A surface that mixes exposed hydrocarbon with charged and polar groups poses a chemical problem: a binder has to cover the greasy parts without stranding the polar ones away from water. Here that surface was a largely helical site on a DUF3168 domain-containing protein from Cronosvirus, and the binder was a nanobody. All structures and binding effects described were predicted by computer, and none was measured.

Target: MYQVFLSAFRADRDIDTNTMLSCELATILVQQGYTPEVCIGFYPENGGQTVTFEQSYSVRVQTWDEVVKLAAMVGGAYQQECVLAVNVVARMAASYVYLDGKEEPQGYFRSRTDVPDGARSQWRGSWWVISEEA

Starting nanobody: QVQLQESGGGLVQAGGSLRLSCAASGSISIFNFMGWYRQAPGKQRELVAHSTARGVAIYADSVKGRFTISRDNAKNTVYLQMNSLKPEDTAVYYCNALNFLVGGDVDYYWGQGTQVTVSS

Modelled complex:
């Protein structure tokens, strides 16, 4: 069982284009039979002087094959390098999954009660980070 | 049953323009995406442009500002206006269409390709 986080955002696109493609992605995920949940990523840059954001969707899937299919879909259609796959039954182990199905471990997806200083996500009313600690 | 037919390729001098067309037959539905890939000799096939059914466009960085994609959903046709052509644009251009299916599956459809050659 996996929670998969995927986006239509790219840093080299303007916000209007990112927003329109993000809306299209949500529509497609619903048509594919998923119930997408919004997740917002926040990425501090320039020593924290600026924060960029990325709208993502989270979907629950049962199998690794579905994870790989979603990675291939956003890579092909939305020019995304990877998705984040979180293994719900393996202590929320998080990996990037690339459009060719290769997996790169990143750590563990952990909720926080504070607002983290670094890269962070807002999902289900909580702050989340990827931590090296299990 | 679904067939994609490209047209409009050819030989053009650098700085020139071409307009590619691709008509889909054998489908009664509007594709989620239609667009163009290209493949130069010795290189991998790369995305040039895609258009969603609602007309939102995605472009490769190398063609932004020079190429414009558009769709006519009533004719099940996608167009690529290619301006300010460079020798680096020389490739076989393939029409592509996608439908997204339940469970994360994607149906991919490909044309046979049309040659674009840009002379210096």
């Amino acid at each position: 069982m996996y929670q998969v986080f995927l986006s239509a955002f790219r840093a080299d696109r303007d916000i209007d284009t990112n927003t329109m493609l993000s809306c299209e992605l949500a529509t497609i995920l619903v048509q594919q039979g998923y119930t997408p949940e919004v997740c917002i990523g926040f990425y501090p840059e320039n020593g924290g002087q600026t924060v960029t954001f990325e709208q993502s969707y989270s979907v629950r899937v049962q199998t690794w094959d579905e994870v790989v299919k979603l990675a291939a879909m956003v890579g092909g259609a939305y020019q995304q390098e990877c998705v984040l796959a979180v293994n719900v039954v393996a202590r929320m182990a998080a990996s990037y999954v690339y459009l060719d199905g290769k997996e790169e471990p990143q750590g563990y997806f952990r909720s926080r009660t504070d607002v983290p200083d670094g890269a962070r996500s807002q999902w289900r009313g909580s702050w989340w980070v990827i931590s090296e600690e299990a | 049953q679904v067939q994609l037919q490209e047209s409009g390729g050819g030989l053009v001098q650098a700085g020139g323009s071409l307009r590619l067309s691709c008509a889909a037959s054998g489908s009664i539905s509007i594709f989620n995406f239609m667009g163009w890939y290209r493949q130069a000799p010795g290189k991998q096939r790369e995305l040039v442009a895609h258009s969603t059914a609602r007309g939102v466009a995605i472009y490769a960085d190398s063609v932004k500002g020079r190429f414009t994609i558009s769709r006519d959903n009533a004719k099940n046709t996608v167009y690529l206006q290619m301006n300010s052509l460079k020798p680096e644009d020389t490739a076989v251009y393939y029409c592509n269409a996608l439908n997204f299916l339940v469970g994360g599956d994607v149906d991919y459809y490909w044309g046979q390709g049309t040659q674009v050659t840009v002379s210096s």

Residues are numbered sequentially along each chain, without an antibody numbering scheme. Each round made substitutions in the reference, the best nanobody so far, and compared the result with it.

## Round 1: V102R

V102, in the binding loop CDR3, only grazed target Q31 and Q32. With arginine there, predicted binding was essentially unchanged, and the starting design remained the reference. R102 rested against Q32, while nanobody N32 gained a hydrogen bond to target Q31 and nanobody R54 a salt bridge to target E24. New contacts evidently did not guarantee a net gain.

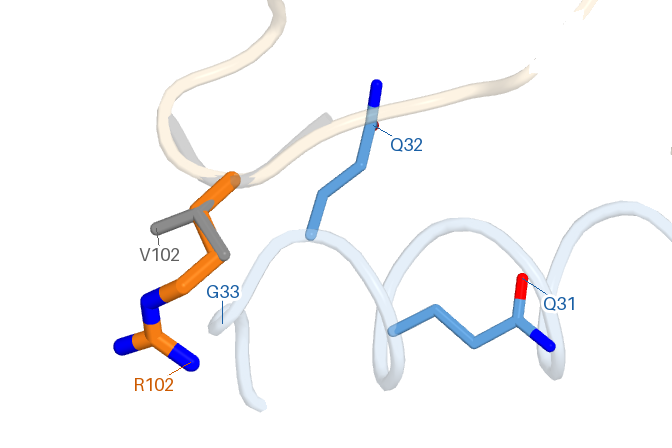
V102R near Q31, Q32 and G33, with the old side chain gray, the new one orange and target residues blue. In every panel, a dashed line is a polar contact in that particular model; the text counts only contacts that most of the models share.

## Round 2: L101Y

L101 in CDR3 hydrogen-bonded to target Q32 through its backbone. Tyrosine was predicted to destabilize the complex greatly and was dropped. The variant could not be placed reliably on the target. Since tyrosine has the same backbone groups, the original contact does not explain the loss.

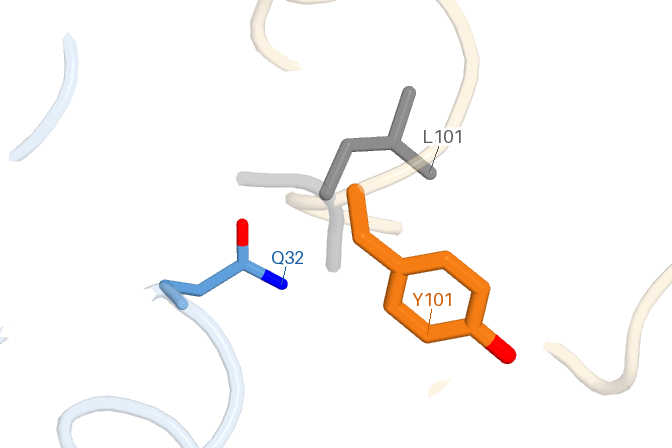
L101Y beside target Q32.

## Round 3: D105E

D105 in CDR3 lay against target K69 and formed a salt bridge with it. The glutamate variant was predicted to bind far worse and was discarded. No dependable binding geometry emerged. The charge was conserved, so the extra methylene may have carried the carboxylate out of position.

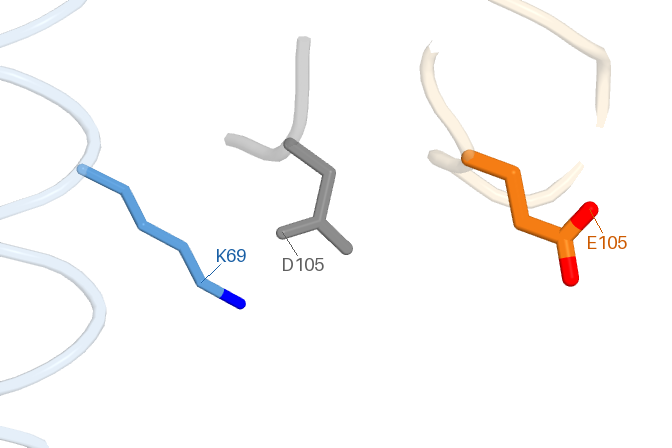
D105E and target K69, with the variant laid onto the reference pose.

## Round 4: F33M

F33 in CDR1 packed against target A77 and Y78. Methionine was predicted to destabilize the complex severely, so phenylalanine stayed. The variant's position was uncertain, but a flexible chain plausibly covers this patch less well than a flat, rigid ring.

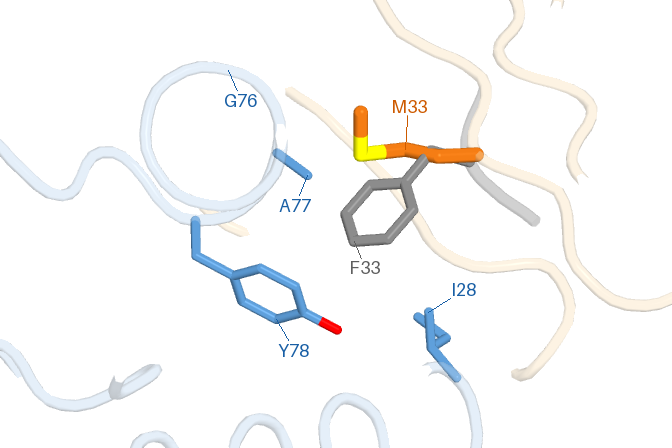
F33M overlaid on the reference pose, near target I28, G76, A77 and Y78.

## Round 5: G104S

G104 in CDR3 lightly brushed target Q32, Y34 and K69. With serine, the nanobody was predicted to bind much worse, and the substitution was rejected. No trustworthy arrangement was found. Serine may have disturbed the loop's shape or brought a hydroxyl where it had no partner.

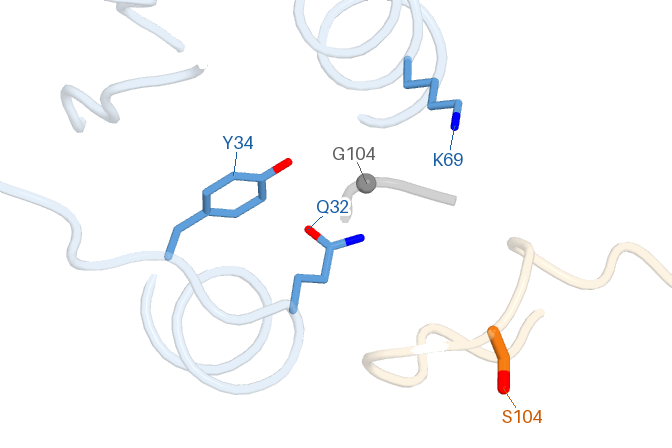
G104S superimposed on the reference pose, beside target Q32, Y34 and K69.

## Round 6: F100L

F100 in CDR3 spanned target I28, Q32, M73 and A77. Leucine was predicted to destabilize the complex sharply and was not kept. The model settled on no convincing pose. Leucine is hydrophobic too, but probably lacks the reach to bridge these helical residues.

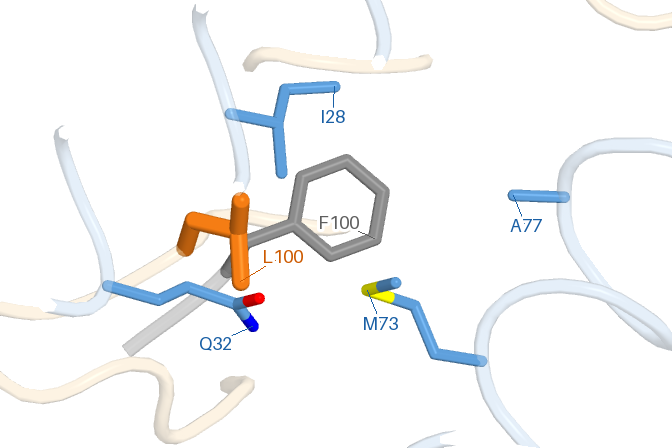
F100L laid onto the reference pose, among target I28, Q32, M73 and A77.

## Round 7: T52S+F100Y+V102R

T52 in CDR2 packed against and hydrogen-bonded to target E24, F100 covered the patch around target I28 and M73, and V102 skimmed target Q31 and Q32. The combination was predicted to bind worse, leaving the reference unchanged. Its placement was unreliable. A tyrosine hydroxyl could be costly on a mostly nonpolar patch, although F100Y was not tested alone.

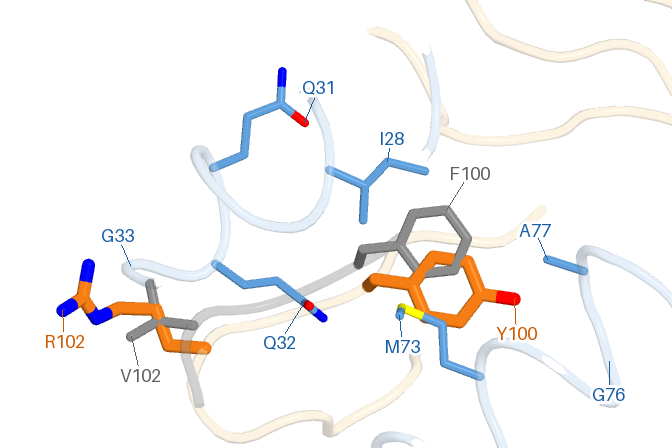
F100Y and V102R near target I28, Q31, Q32, M73 and A77.

## Round 8: G104P

G104 still made only glancing contact with target Q32, Y34 and K69. Proline was predicted to stabilize the complex, and this variant became the reference. P104 packed against target E66, K69 and L70. Nanobody G103 gained a backbone hydrogen bond to target Q32 as L101 lost its own. Unlike serine, proline restricts the backbone and presents a compact nonpolar ring, which may have held the loop snugly against the helix.

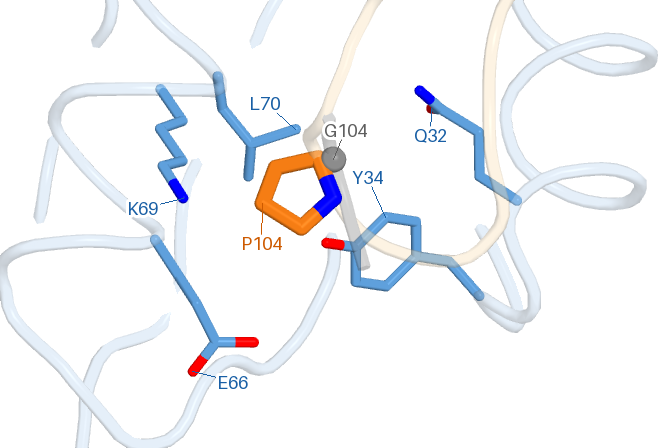
G104P with target Q32, Y34, E66, K69 and L70.

## Round 9: T52S+N99L+V102R

T52 hydrogen-bonded to target E24, N99 in CDR3 had no persistent target contact, and V102 sat at the rim near target Q32. Together the substitutions were predicted to bind better, and all were carried forward. S52 preserved the hydrogen bond, L99 likewise made no steady contact, and R102 just grazed target Q31, Q32 and G33. These contacts do not explain the gain, and no single substitution can be credited.

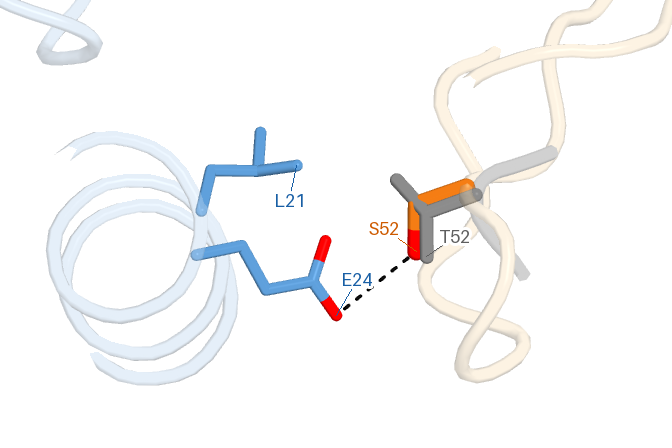
T52S beside target L21 and E24.

## Round 10: P104I

P104 nestled against target E66, K69 and L70. Isoleucine was predicted to destabilize the complex strongly, so proline was retained. I104 touched the same residues and target Y34 as well, but target Q32 lost its packing with nanobody F100 and its backbone-to-backbone hydrogen bond with G103. The bulkier, branched residue probably shifted the loop.

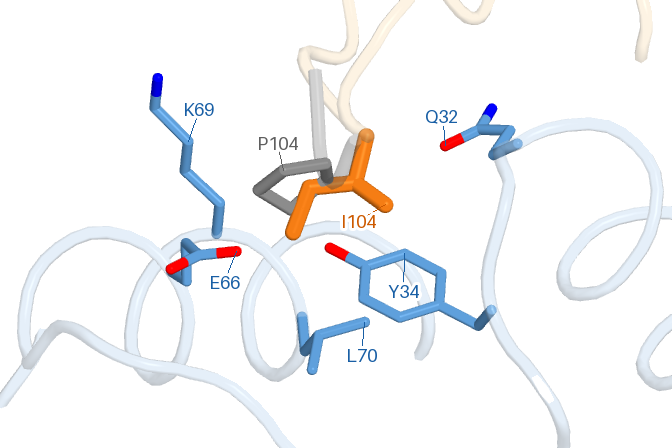
P104I among target Q32, Y34, E66, K69 and L70.

## Round 11: R54G

R54 in CDR2 leaned on target E24, without a steady salt bridge. The glycine variant was predicted to bind better and became the reference. G54 hardly touched E24, so new contacts did not account for the improvement. Glycine may have eased the CDR2 turn or avoided the cost of immobilizing a long side chain.

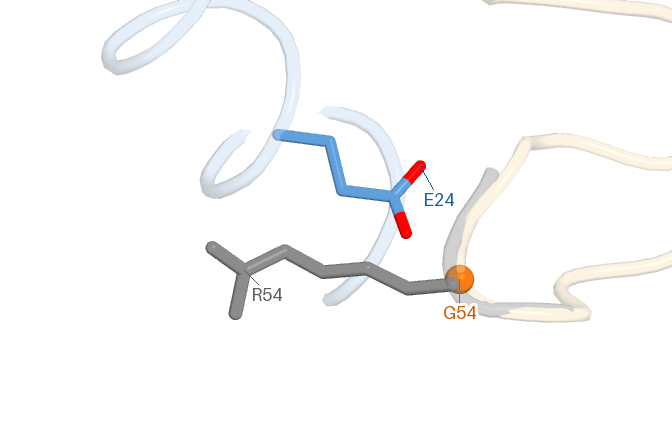
R54G next to target E24.

## Round 12: N32L+F33M+V56T

In CDR1, nanobody N32 grazed target I28, and F33 now packed against target L21, A77 and Y78. V56 in CDR2 covered target M20 and L21. The trio was predicted to destabilize the complex and was set aside. L32 reached target I28, M73 and A77, and T56 kept valine's partners, but M33 lost L21. Nanobody F100 left target A77 for Y34 and K69, and framework K64 lost its hydrogen bond to the target D12 backbone. F33M was a plausible contributor, given round 4, though the effects cannot be separated.

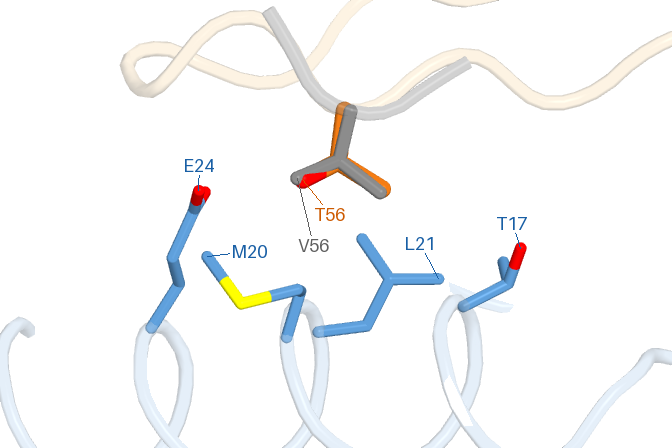
V56T near target T17, M20, L21 and E24.

## Round 13: P104Q+V106S+Y108Q

In CDR3, P104 packed against target E66, K69 and L70, V106 lay on target M73, and Y108 hydrogen-bonded to the target A72 backbone. The variant was predicted to bind about equally well, and the reference stood. Q104 made a backbone hydrogen bond to K69, S106 had no lasting contact, and Q108 skimmed target A72 and G76. New packing of nanobody N32 on target I28, L98 on G76 and F100 on Y34 may have offset the losses.

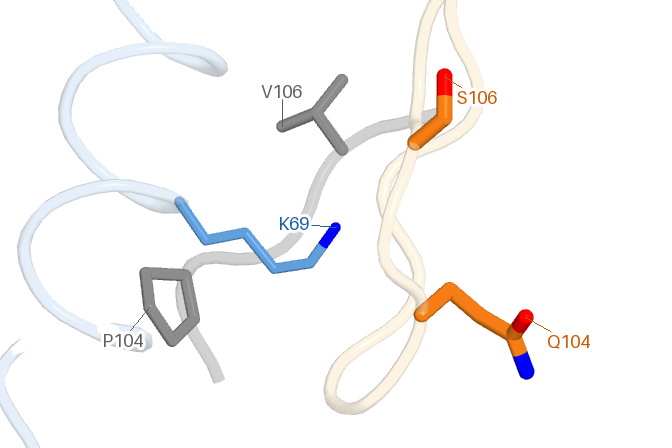
P104Q and V106S near target K69, with the reference laid onto the new pose.

## Round 14: R102W+G103D+Y108R

R102 brushed target Q32, G103 hydrogen-bonded to Q32 through its backbone, and Y108 bonded to the target A72 backbone. This set was predicted to bind far worse and was discarded. No credible pose resulted. Aspartate may not have suited the close backbone approach at 103, but any of the substitutions could have contributed.

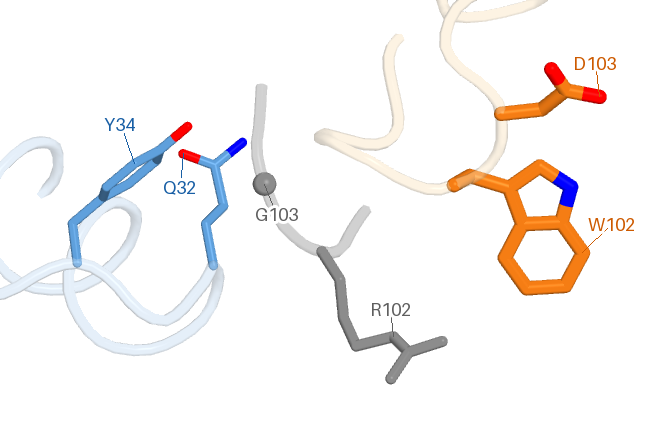
R102W and G103D overlaid on the reference pose, near target Q32 and Y34.

## Round 15: P104Q

P104 again started against target E66, K69 and L70. Glutamine alone was predicted to destabilize the complex greatly and was not adopted. Q104 scarcely reached K69, while nanobody F33 lost target L21 and F100 lost target A77. Removing proline probably loosened the loop. The contrast with round 13 suggests that the cost depended on the accompanying substitutions.

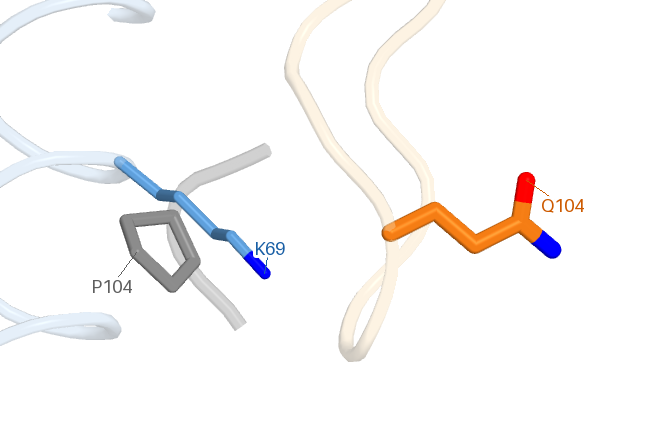
P104Q near target K69, with the reference superimposed on the new pose.

## What the target wants

The best design came from round 11 and carried T52S+R54G+N99L+V102R+G104P. It was predicted to bind far better than the start, with moderate confidence in the modelled interface.

Final nanobody: QVQLQESGGGLVQAGGSLRLSCAASGSISIFNFMGWYRQAPGKQRELVAHSSAGGVAIYADSVKGRFTISRDNAKNTVYLQMNSLKPEDTAVYYCNALLFLRGPDVDYYWGQGTQVTVSS

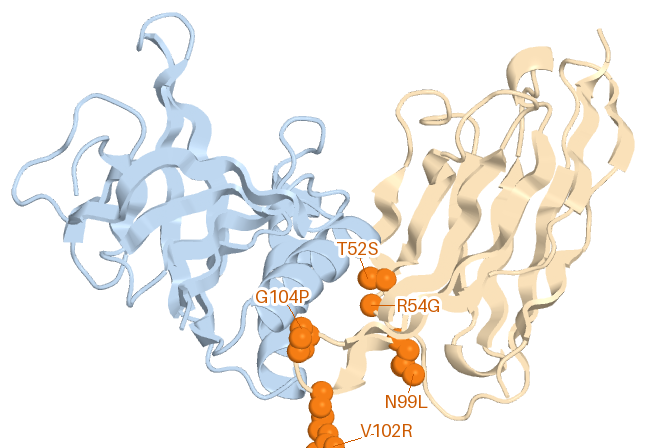
The final complex, with the target pale blue, the nanobody pale orange and side chains differing from the start as orange spheres.

The predictions favor phenylalanine at nanobody positions 33 and 100, covering target L21, A77 and Y78 and target I28, M73 and A77, respectively. Nanobody V56 and I58 extended the nonpolar cover around target L21, though neither was tested alone. In CDR3, the predictions favor leucine at 101, glycine at 103 with its backbone bonded to target Q32, proline at 104 against target E66, K69 and L70, and the short acid D105 paired with K69. Near target E24, they favor a small hydroxyl residue at 52 and glycine over arginine at 54. Position 102 tolerated valine or arginine.

The predictions argue against swapping either phenylalanine for an aliphatic residue, putting tyrosine at 101, lengthening the acid at 105 or replacing P104 on its own. On this site, a well-fitted shape appeared to matter more than additional contacts.